Client: The target is a lipoprotein from Oscillatoriales, possibly a single domain of it: MLKKISLPALLLLLLVACRQPPYRTKDLGPAAPPPQLPDIQCQGQLPEALKEKTENYRLAQEADFVPSIREYDEQTERNFTCSIFTADFNNDGAREYALLLVDPKTSNFRFELLVNRGTGKFGTAVVKTFQPATKLEEGVVYTSMNFKPAGESGPAQREYFPLKAGTPERKSFEAQPAIELWRALDPTENGLPKNLEVSTLAYCSDIFYFVNGKLERTSVCD

The starting minibinder is: MLKEKAKKAIETLEKIANGEDVQKNAKKAIKLLKELLIIILEKGIKVSEKDYKNLKFLNMKFMFEGPGAVTVEDIEKVIKFLRTLL

The predicted pose of the binder on its target:
Amino acid sequence: MLKKISLPALLLLLLVACRQPPYRTKDLGPAAPPPQLPDIQCQGQLPEALKEKTENYRLAQEADFVPSIREYDEQTERNFTCSIFTADFNNDGAREYALLLVDPKTSNFRFELLVNRGTGKFGTAVVKTFQPATKLEEGVVYTSMNFKPAGESGPAQREYFPLKAGTPERKSFEAQPAIELWRALDPTENGLPKNLEVSTLAYCSDIFYFVNGKLERTSVCD
Amino acid sequence: MLKEKAKKAIETLEKIANGEDVQKNAKKAIKLLKELLIIILEKGIKVSEKDYKNLKFLNMKFMFEGPGAVTVEDIEKVIKFLRTLL
Repeated sequence: MLKKISLPALLLLLLVACRQPPYRTKDLGPAAPPPQLPDIQCQGQLPEALKEKTENYRLAQEADFVPSIREYDEQTERNFTCSIFTADFNNDGAREYALLLVDPKTSNFRFELLVNRGTGKFGTAVVKTFQPATKLEEGVVYTSMNFKPAGESGPAQREYFPLKAGTPERKSFEAQPAIELWRALDPTENGLPKNLEVSTLAYCSDIFYFVNGKLERTSVCD
Repeated sequence: MLKEKAKKAIETLEKIANGEDVQKNAKKAIKLLKELLIIILEKGIKVSEKDYKNLKFLNMKFMFEGPGAVTVEDIEKVIKFLRTLL
């Protein structure tokens, strides 16, 4: 009985020893920081410090989203109807803001990514304005924000993701926190009838992140 | 038209449920499920609200989160419905 080591146990030990030797930690640079979870706000009021950058727009509220997005969020218990995320997206120690906003007079809606310049001042890194979803569904907002923590693949798990596995660009993307803006394509821009549901439209995800303090963008479209 | 697309969608969804070329078949499924939703809406095909929502939400799961978030139960509910269209 005699031999205590079985062949399968020996093979497992060899696999562990070959895959990740400890001597690589120094050559990989500093350990990745723990993922920063965003602070999210699904309802409420726009922080006072941001009002100069948002004009007459207010935060999108749950009722502003088209029913298809609201109902999907309710059934899946995701944060797809949340309109404010804040995290240190550019790794400078100060928190940025990603916002979905609605103009109550026109029902236009807007995505903004605001960079913290310190001392209560913000710069606009991204702004995209959309016309409301007239005759598409009830509601206004046919976009959704999704947060990708640093160190996770997020949307890069899709085979058609533009940054290919193993490339430096893909590794840089995965290392950074990111905001994905999923949106239906404007029906009128693509000749689609306005009376279709969001679930039947073509879409794009625009994904925003920073590398060495510089804004980067990549897209995954239908 | 409707029957052919439903049959192709069932075949595609079965491959996904069996783990066959999941990412490629998910992209194909998104297209087929969108086309089926459009046909149902434009032709006024009478379907239960539950069956329509199961179809819609499966497609939205593929679009919003990708095939990794889709369960076999999500797929089976939709295949059961699609077979009633054959």

Consultant: The structures and binding effects discussed here may be plausible, but all are computed and none is measured.

Client: What does E65N, in the binder's third helix, do?

Consultant: It is expected to reduce affinity. In the starting design, our reference, E65 hydrogen-bonds to the target's Y72, rests against R78 and F80, and forms a salt bridge with R78. Asparagine is shorter and uncharged, so it cannot keep that salt bridge, which may be why the variant has no reliable predicted placement on the target.

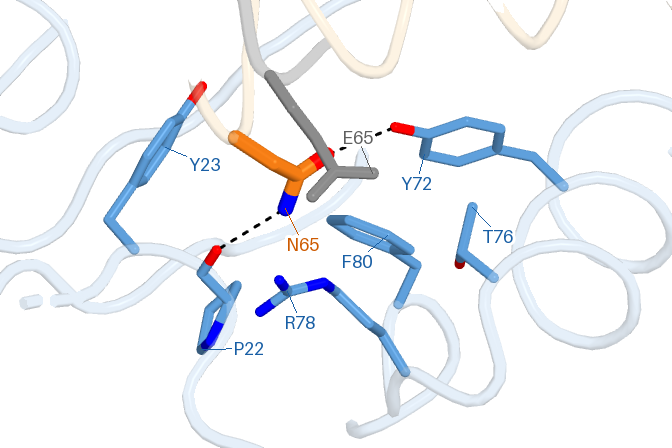
E65N near target Y72, R78 and F80, with the old side chain in gray, the new one in orange and target residues in blue. Here and below, any dashes link polar atoms that lie close in one sampled model; the text goes by what most predictions agree on, which may be fewer bonds.

Client: What about K34E in helix 2, together with E65L?

Consultant: The pair is expected to reduce affinity, and how it would dock is uncertain. Binder K34 lies against the target's T200 and L201, hydrogen-bonds to the L201 backbone and pairs with D222. Glutamate reverses its charge, while leucine at 65 offers target R78 no charge at all. Either loss could be responsible.

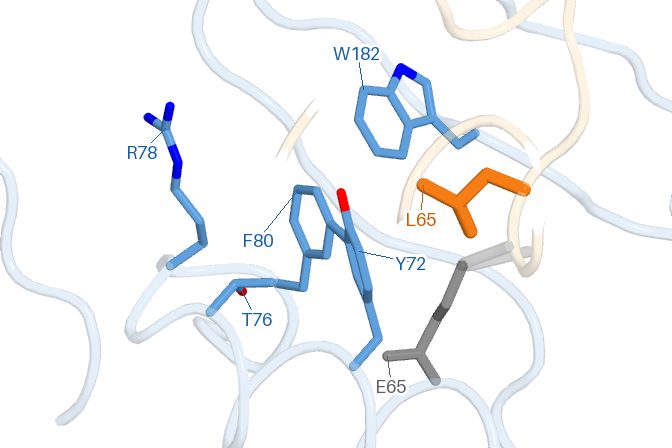
The E65L change beside target Y72, R78 and F80.

Client: How does L41K, in helix 2, fare?

Consultant: Affinity is expected to stay about the same, so the reference stands. Binder L41 only grazes the target's T200, whereas the lysine forms a salt bridge with target E197 as the binder shifts. An exposed ion pair often gains little over contact with water, which may explain the lack of benefit.

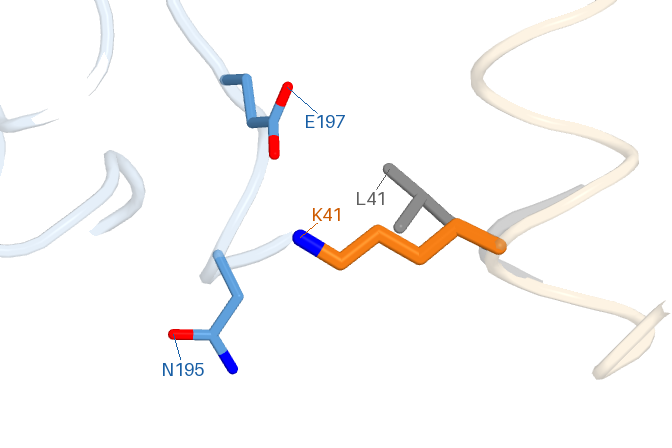
L41K near target N195 and E197, with the old binder overlaid on the new pose.

Client: And A26D in helix 2, combined with F64M in helix 3?

Consultant: Together they are expected to enhance affinity greatly, and this variant becomes the reference. Neither alanine nor aspartate at 26 makes a lasting target contact here. M64 does what F64 did, nestling against the target's Y72, F80 and W182 while its backbone hydrogen-bonds to R158. The binder repositions, and its L37 gains contact with target S199.

Flexible methionine may fit among those aromatic rings more easily than phenylalanine. However, the contacts hardly explain so large a gain, and neither change can be credited alone.

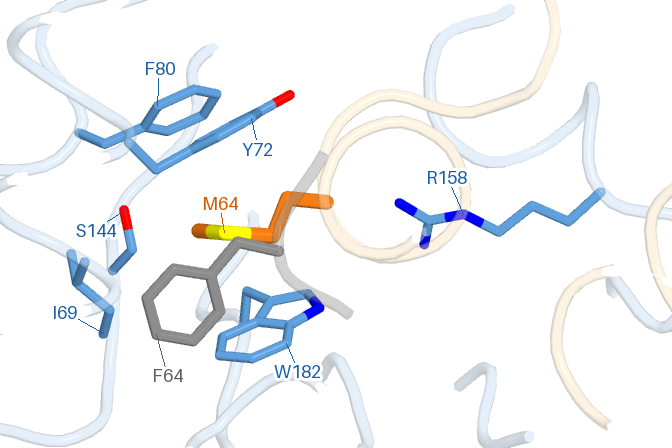
F64M among target Y72, F80, R158 and W182.

Client: With those carried forward, what does E65F do?

Consultant: A large reduction in affinity is expected, with no dependable bound arrangement. Phenylalanine might seem a good neighbor for the target's Y72 and F80, but it gives up glutamate's hydrogen bond to Y72 and salt bridge to R78. Nonpolar surface apparently cannot replace them.

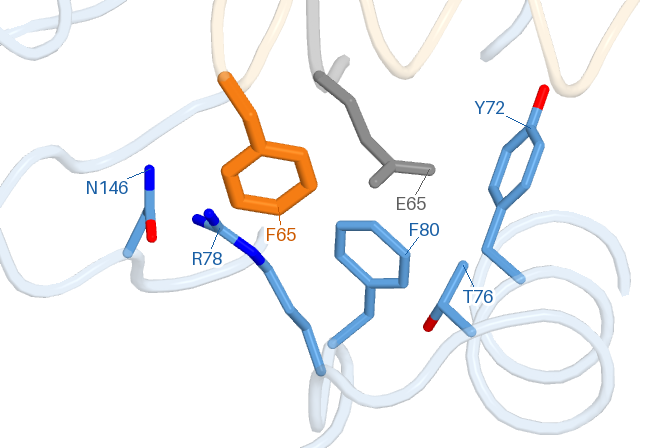
E65F beside target Y72, R78 and F80.

Client: What happens with K61V, a turn earlier in helix 3?

Consultant: It is expected to leave affinity essentially unchanged, and we keep K61. Valine touches the target's Y72 just as lysine does. The binder moves, and its F57 trades contact with target E71 for T76. The charge at 61 seems dispensable, perhaps because Y72 needs only some hydrocarbon to lean on.

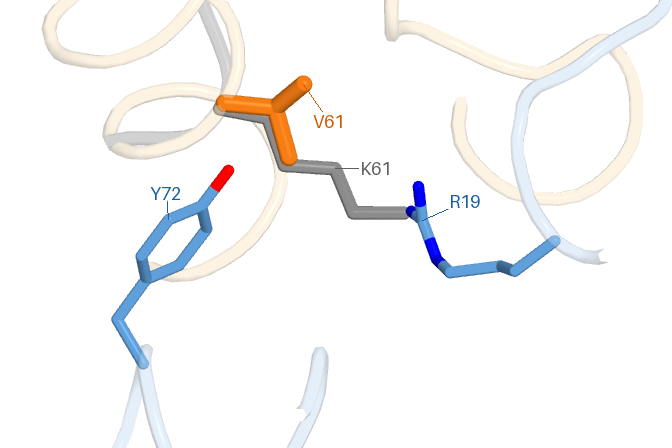
K61V with target R19 and Y72.

Client: Take K27Y in helix 2 with K56L in helix 3.

Consultant: That combination is expected to reduce affinity sharply. Binder K27 hydrogen-bonds to and rests on the target's Y160; tyrosine keeps the packing and reaches D222, but loses the hydrogen bond. Binder K56 forms salt bridges with target E71 and E197 and lies against S199, whereas leucine merely brushes S68.

The binder shifts, and its K34, L37 and I38 lose their packing against target L201, S199 and T200, respectively. Removing a positive charge from between acidic residues is a likely cause, though K27Y may contribute.

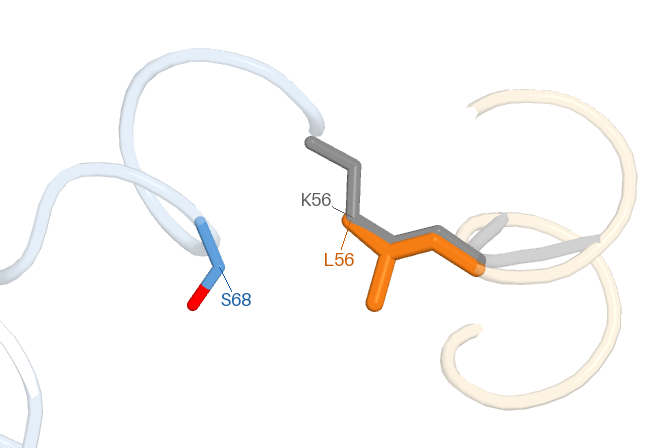
K56L near target S68, with the old binder superimposed on the new pose.

Client: What does K34E do by itself?

Consultant: It is expected to reduce affinity greatly, and the binder's position becomes uncertain. Lysine donates a hydrogen bond to the target's L201 backbone and attracts D222. Glutamate cannot donate that bond and would probably repel D222. With the change isolated, the positive side chain at 34 looks important in its own right.

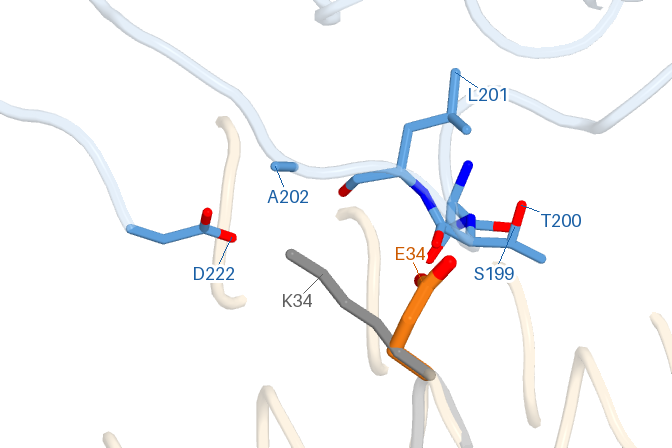
K34E near target T200, L201 and D222, with the variant placed on the earlier design's pose.

Client: How about E42Y in helix 2, paired with K56L?

Consultant: Here we expect a steep reduction in affinity. Binder E42 only skims the target's P193, and Y42 finds no stable partner. L56 sits against target S68 and G139, without lysine's salt bridges to E71 and E197. As the binder shifts, its K34 loses the D222 salt bridge and L201 packing, and its L37 leaves S199. K56L is again the suspect, though this pair cannot establish that.

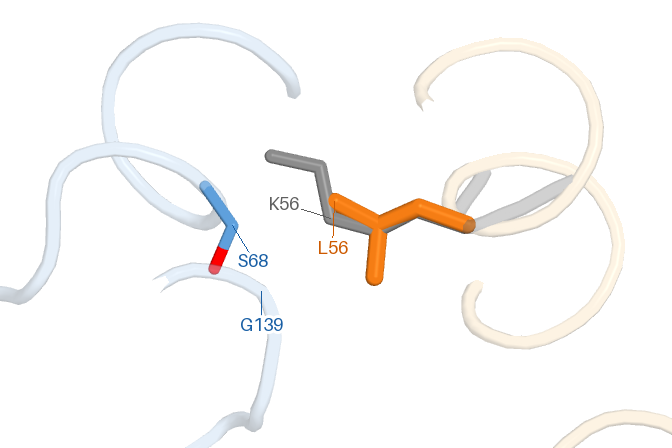
K56L by target S68 and G139, with the old binder laid over the new pose.

Client: And E42Y alone?

Consultant: It is expected to enhance affinity, and becomes part of the reference. Where glutamate hardly reached the target's P193, tyrosine lies against both P193 and L196, a nonpolar loop surface that suits an aromatic ring. The pose adjusts, adding contacts from binder K27 to target E159 and from binder K56 to target S68.

This variant differs from the previous one only in keeping K56, so K56L accounts for that predicted loss. The lysine may hold the binder where Y42 can reach the loop.

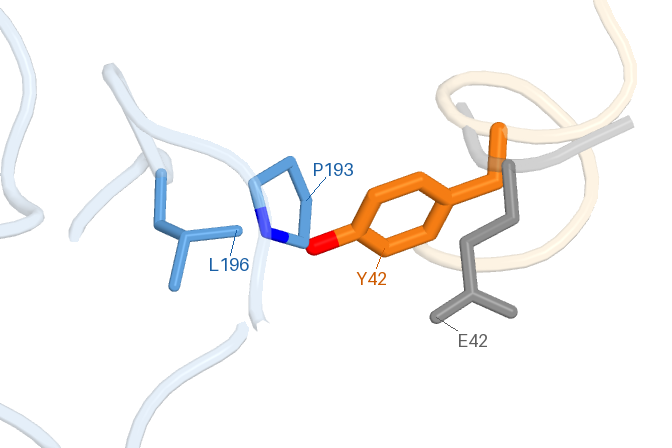
E42Y with target P193 and L196.

Client: From that reference, what does M63F in helix 3 do?

Consultant: Affinity is expected to be much reduced. Binder M63 fits against the target's W182, S199 and Y203, with a backbone hydrogen bond to W182. Phenylalanine keeps all of these and adds a backbone hydrogen bond to R158, but the binder shifts and its Y42 loses target L196. The local contacts don't explain the drop; possibly the rigid ring fits only by displacing the rest of the binder.

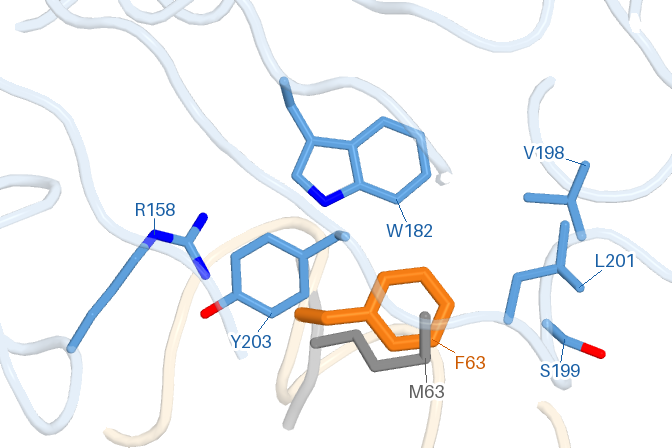
M63F among target R158, W182, S199 and Y203.

Client: What about its neighbor, with M64S?

Consultant: This is expected to reduce affinity severely, and no trustworthy complex emerges. Methionine fills the space by the target's Y72, F80 and W182, which small, polar serine would probably leave empty. Since both phenylalanine and methionine make those contacts, position 64 appears to need a sizable hydrophobic side chain.

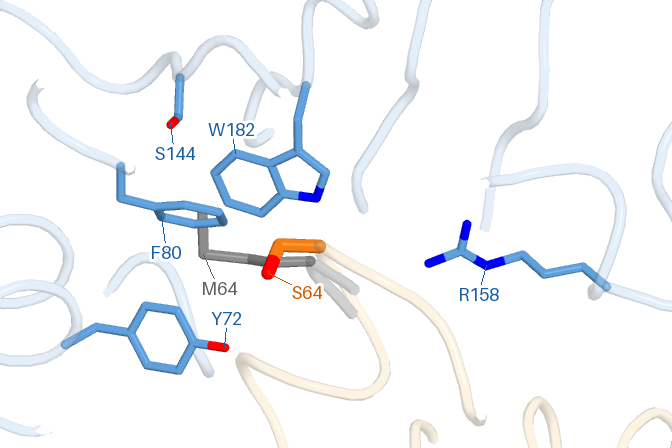
M64S near target Y72, F80 and W182.

Client: How does F57L, also in helix 3, compare?

Consultant: It is expected to enhance affinity, so L57 joins the reference. Phenylalanine touches the target's E71, Y72 and Q75; leucine keeps Y72 and Q75 and lets go of E71. Elsewhere, binder V22 gains contact with target Y23. A smaller hydrophobic group may sit more comfortably against this target helix, though that is an inference.

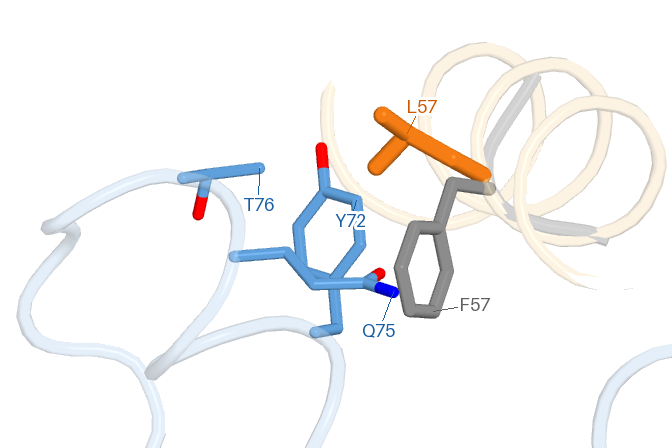
F57L beside target Y72, Q75 and T76, with the old binder overlaid on the new pose.

Client: What does L41K do in this background?

Consultant: Little change in affinity is expected, and L41 stays. The leucine now rests on the target's E197, while lysine scarcely reaches it and forms no salt bridge. Binder Q23 gains packing and a hydrogen bond to the backbone at target Q157, and binder D26 pairs with target R158. In exchange, binder I16 and V22 lose target Y23, and binder M64 loses its backbone bond to R158. These effects may cancel.

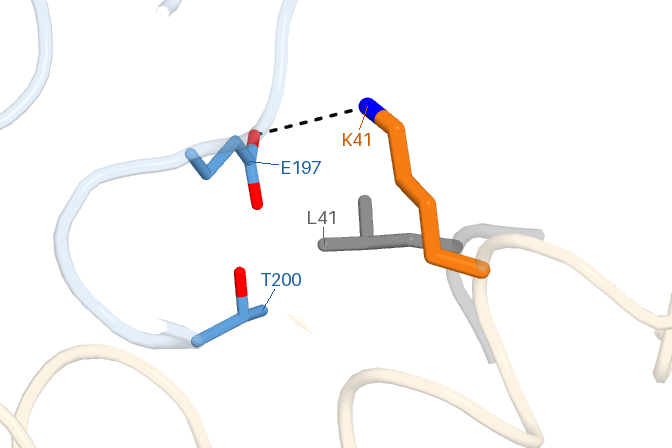
L41K near target E197 and T200.

Client: And L41K together with K5T, in helix 1?

Consultant: Again affinity is expected to hold roughly level, leaving the reference as it is. Neither lysine nor threonine at 5 engages the target steadily, and K41 makes only glancing contact with target E197. Binder Q23 and Y42 gain hydrogen bonds to the target backbone at Q157 and N195, and binder K27 reaches D222, while M64 loses its bond to R158. Neither position appears decisive.

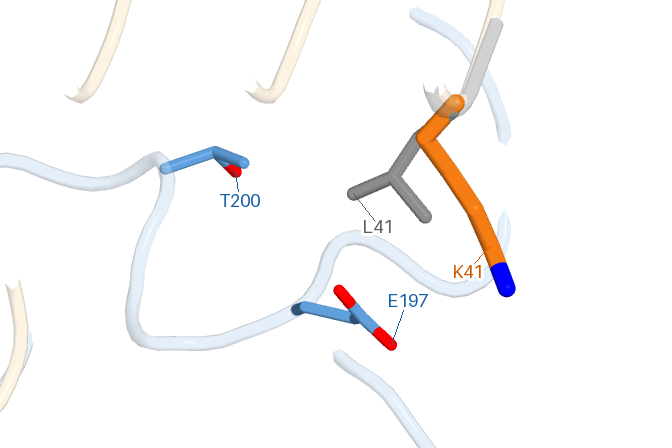
L41K in the variant with K5T, alongside target E197 and T200.

Client: What is the effect of D26Y, in helix 2?

Consultant: We expect it to reduce affinity substantially. Although D26 had no steady partner when introduced, in the current reference it hydrogen-bonds to the target's Y23 and forms a salt bridge with R24. Tyrosine swaps these for a hydrogen bond to the target's E159 backbone. The binder moves, its I16 and V22 leave Y23, and its Y42 loses a hydrogen bond to the E197 backbone. A small acid seems to suit this loop better than a bulky neutral ring.

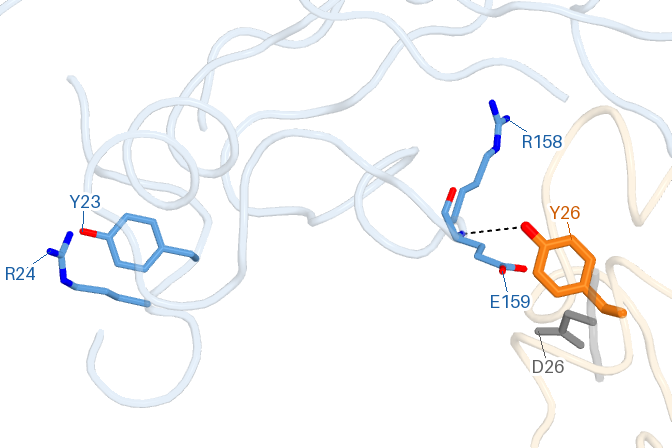
D26Y among target Y23, R24, R158 and E159.

Client: What about K53L with E65Y, both in helix 3?

Consultant: They are expected to reduce affinity heavily, and the binding mode cannot be predicted with confidence. Binder K53 has only marginal contact with the target's Q75, whereas replacing E65 removes the salt bridge to R78. The other replacements at 65 make E65Y the likelier cause, but K53L is not tested separately.

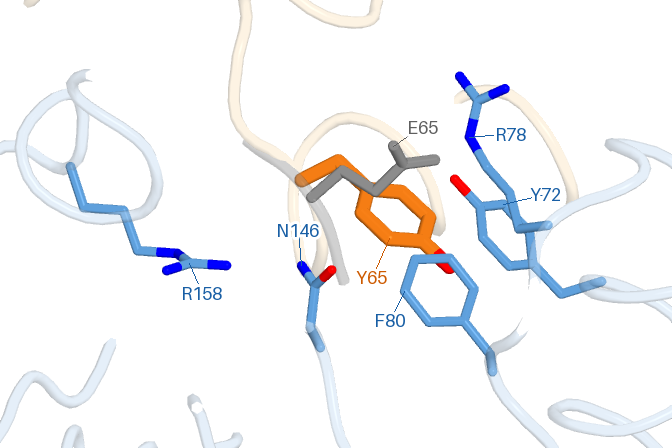
E65Y near target Y72, R78 and F80, with the variant placed on the earlier design's pose.

Client: Which design comes out best overall?

Consultant: The one carrying A26D, E42Y, F57L and F64M. It is expected to enhance affinity greatly over the start, and its interface is predicted with confidence: MLKEKAKKAIETLEKIANGEDVQKNDKKAIKLLKELLIIILYKGIKVSEKDYKNLKLLNMKFMMEGPGAVTVEDIEKVIKFLRTLL

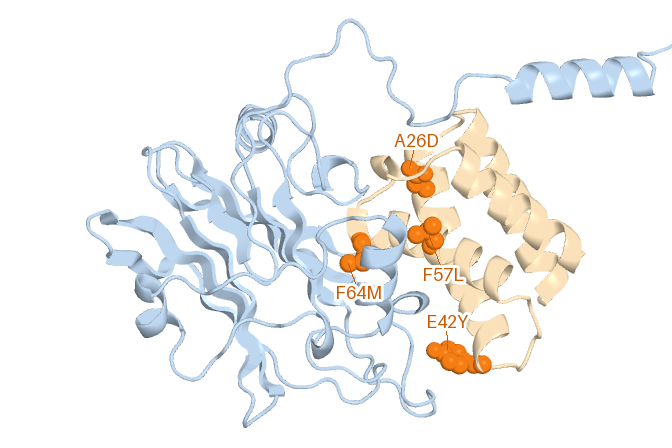
The whole final complex, with the target in pale blue, the binder in pale orange and side chains that differ from the start as orange spheres.

Client: What does this target want from a binder?

Consultant: The predictions favor a hydrophobic center on helix 3, surrounded by matched charges. Binder M60, M63 and M64 cover a largely aromatic target surface formed by Y72, F80, W182 and Y203. Methionine is preferred to phenylalanine at 63, and 64 needs hydrophobic bulk. Leucine suits 57, against target Y72 and Q75, and tyrosine suits 42, against target P193 and L196.

Around that center, they favor binder E65 facing target R78 and Y72, binder K34 facing D222 and the L201 backbone, binder K56 between E71 and E197, and binder D26 beside Y23 and R24. Positions 5, 41 and 61 tolerate the replacements tried, with no predicted gain. The changes to avoid are those that remove or reverse the matched charges, put a rigid ring at 63, or shrink 64 to a small polar side chain.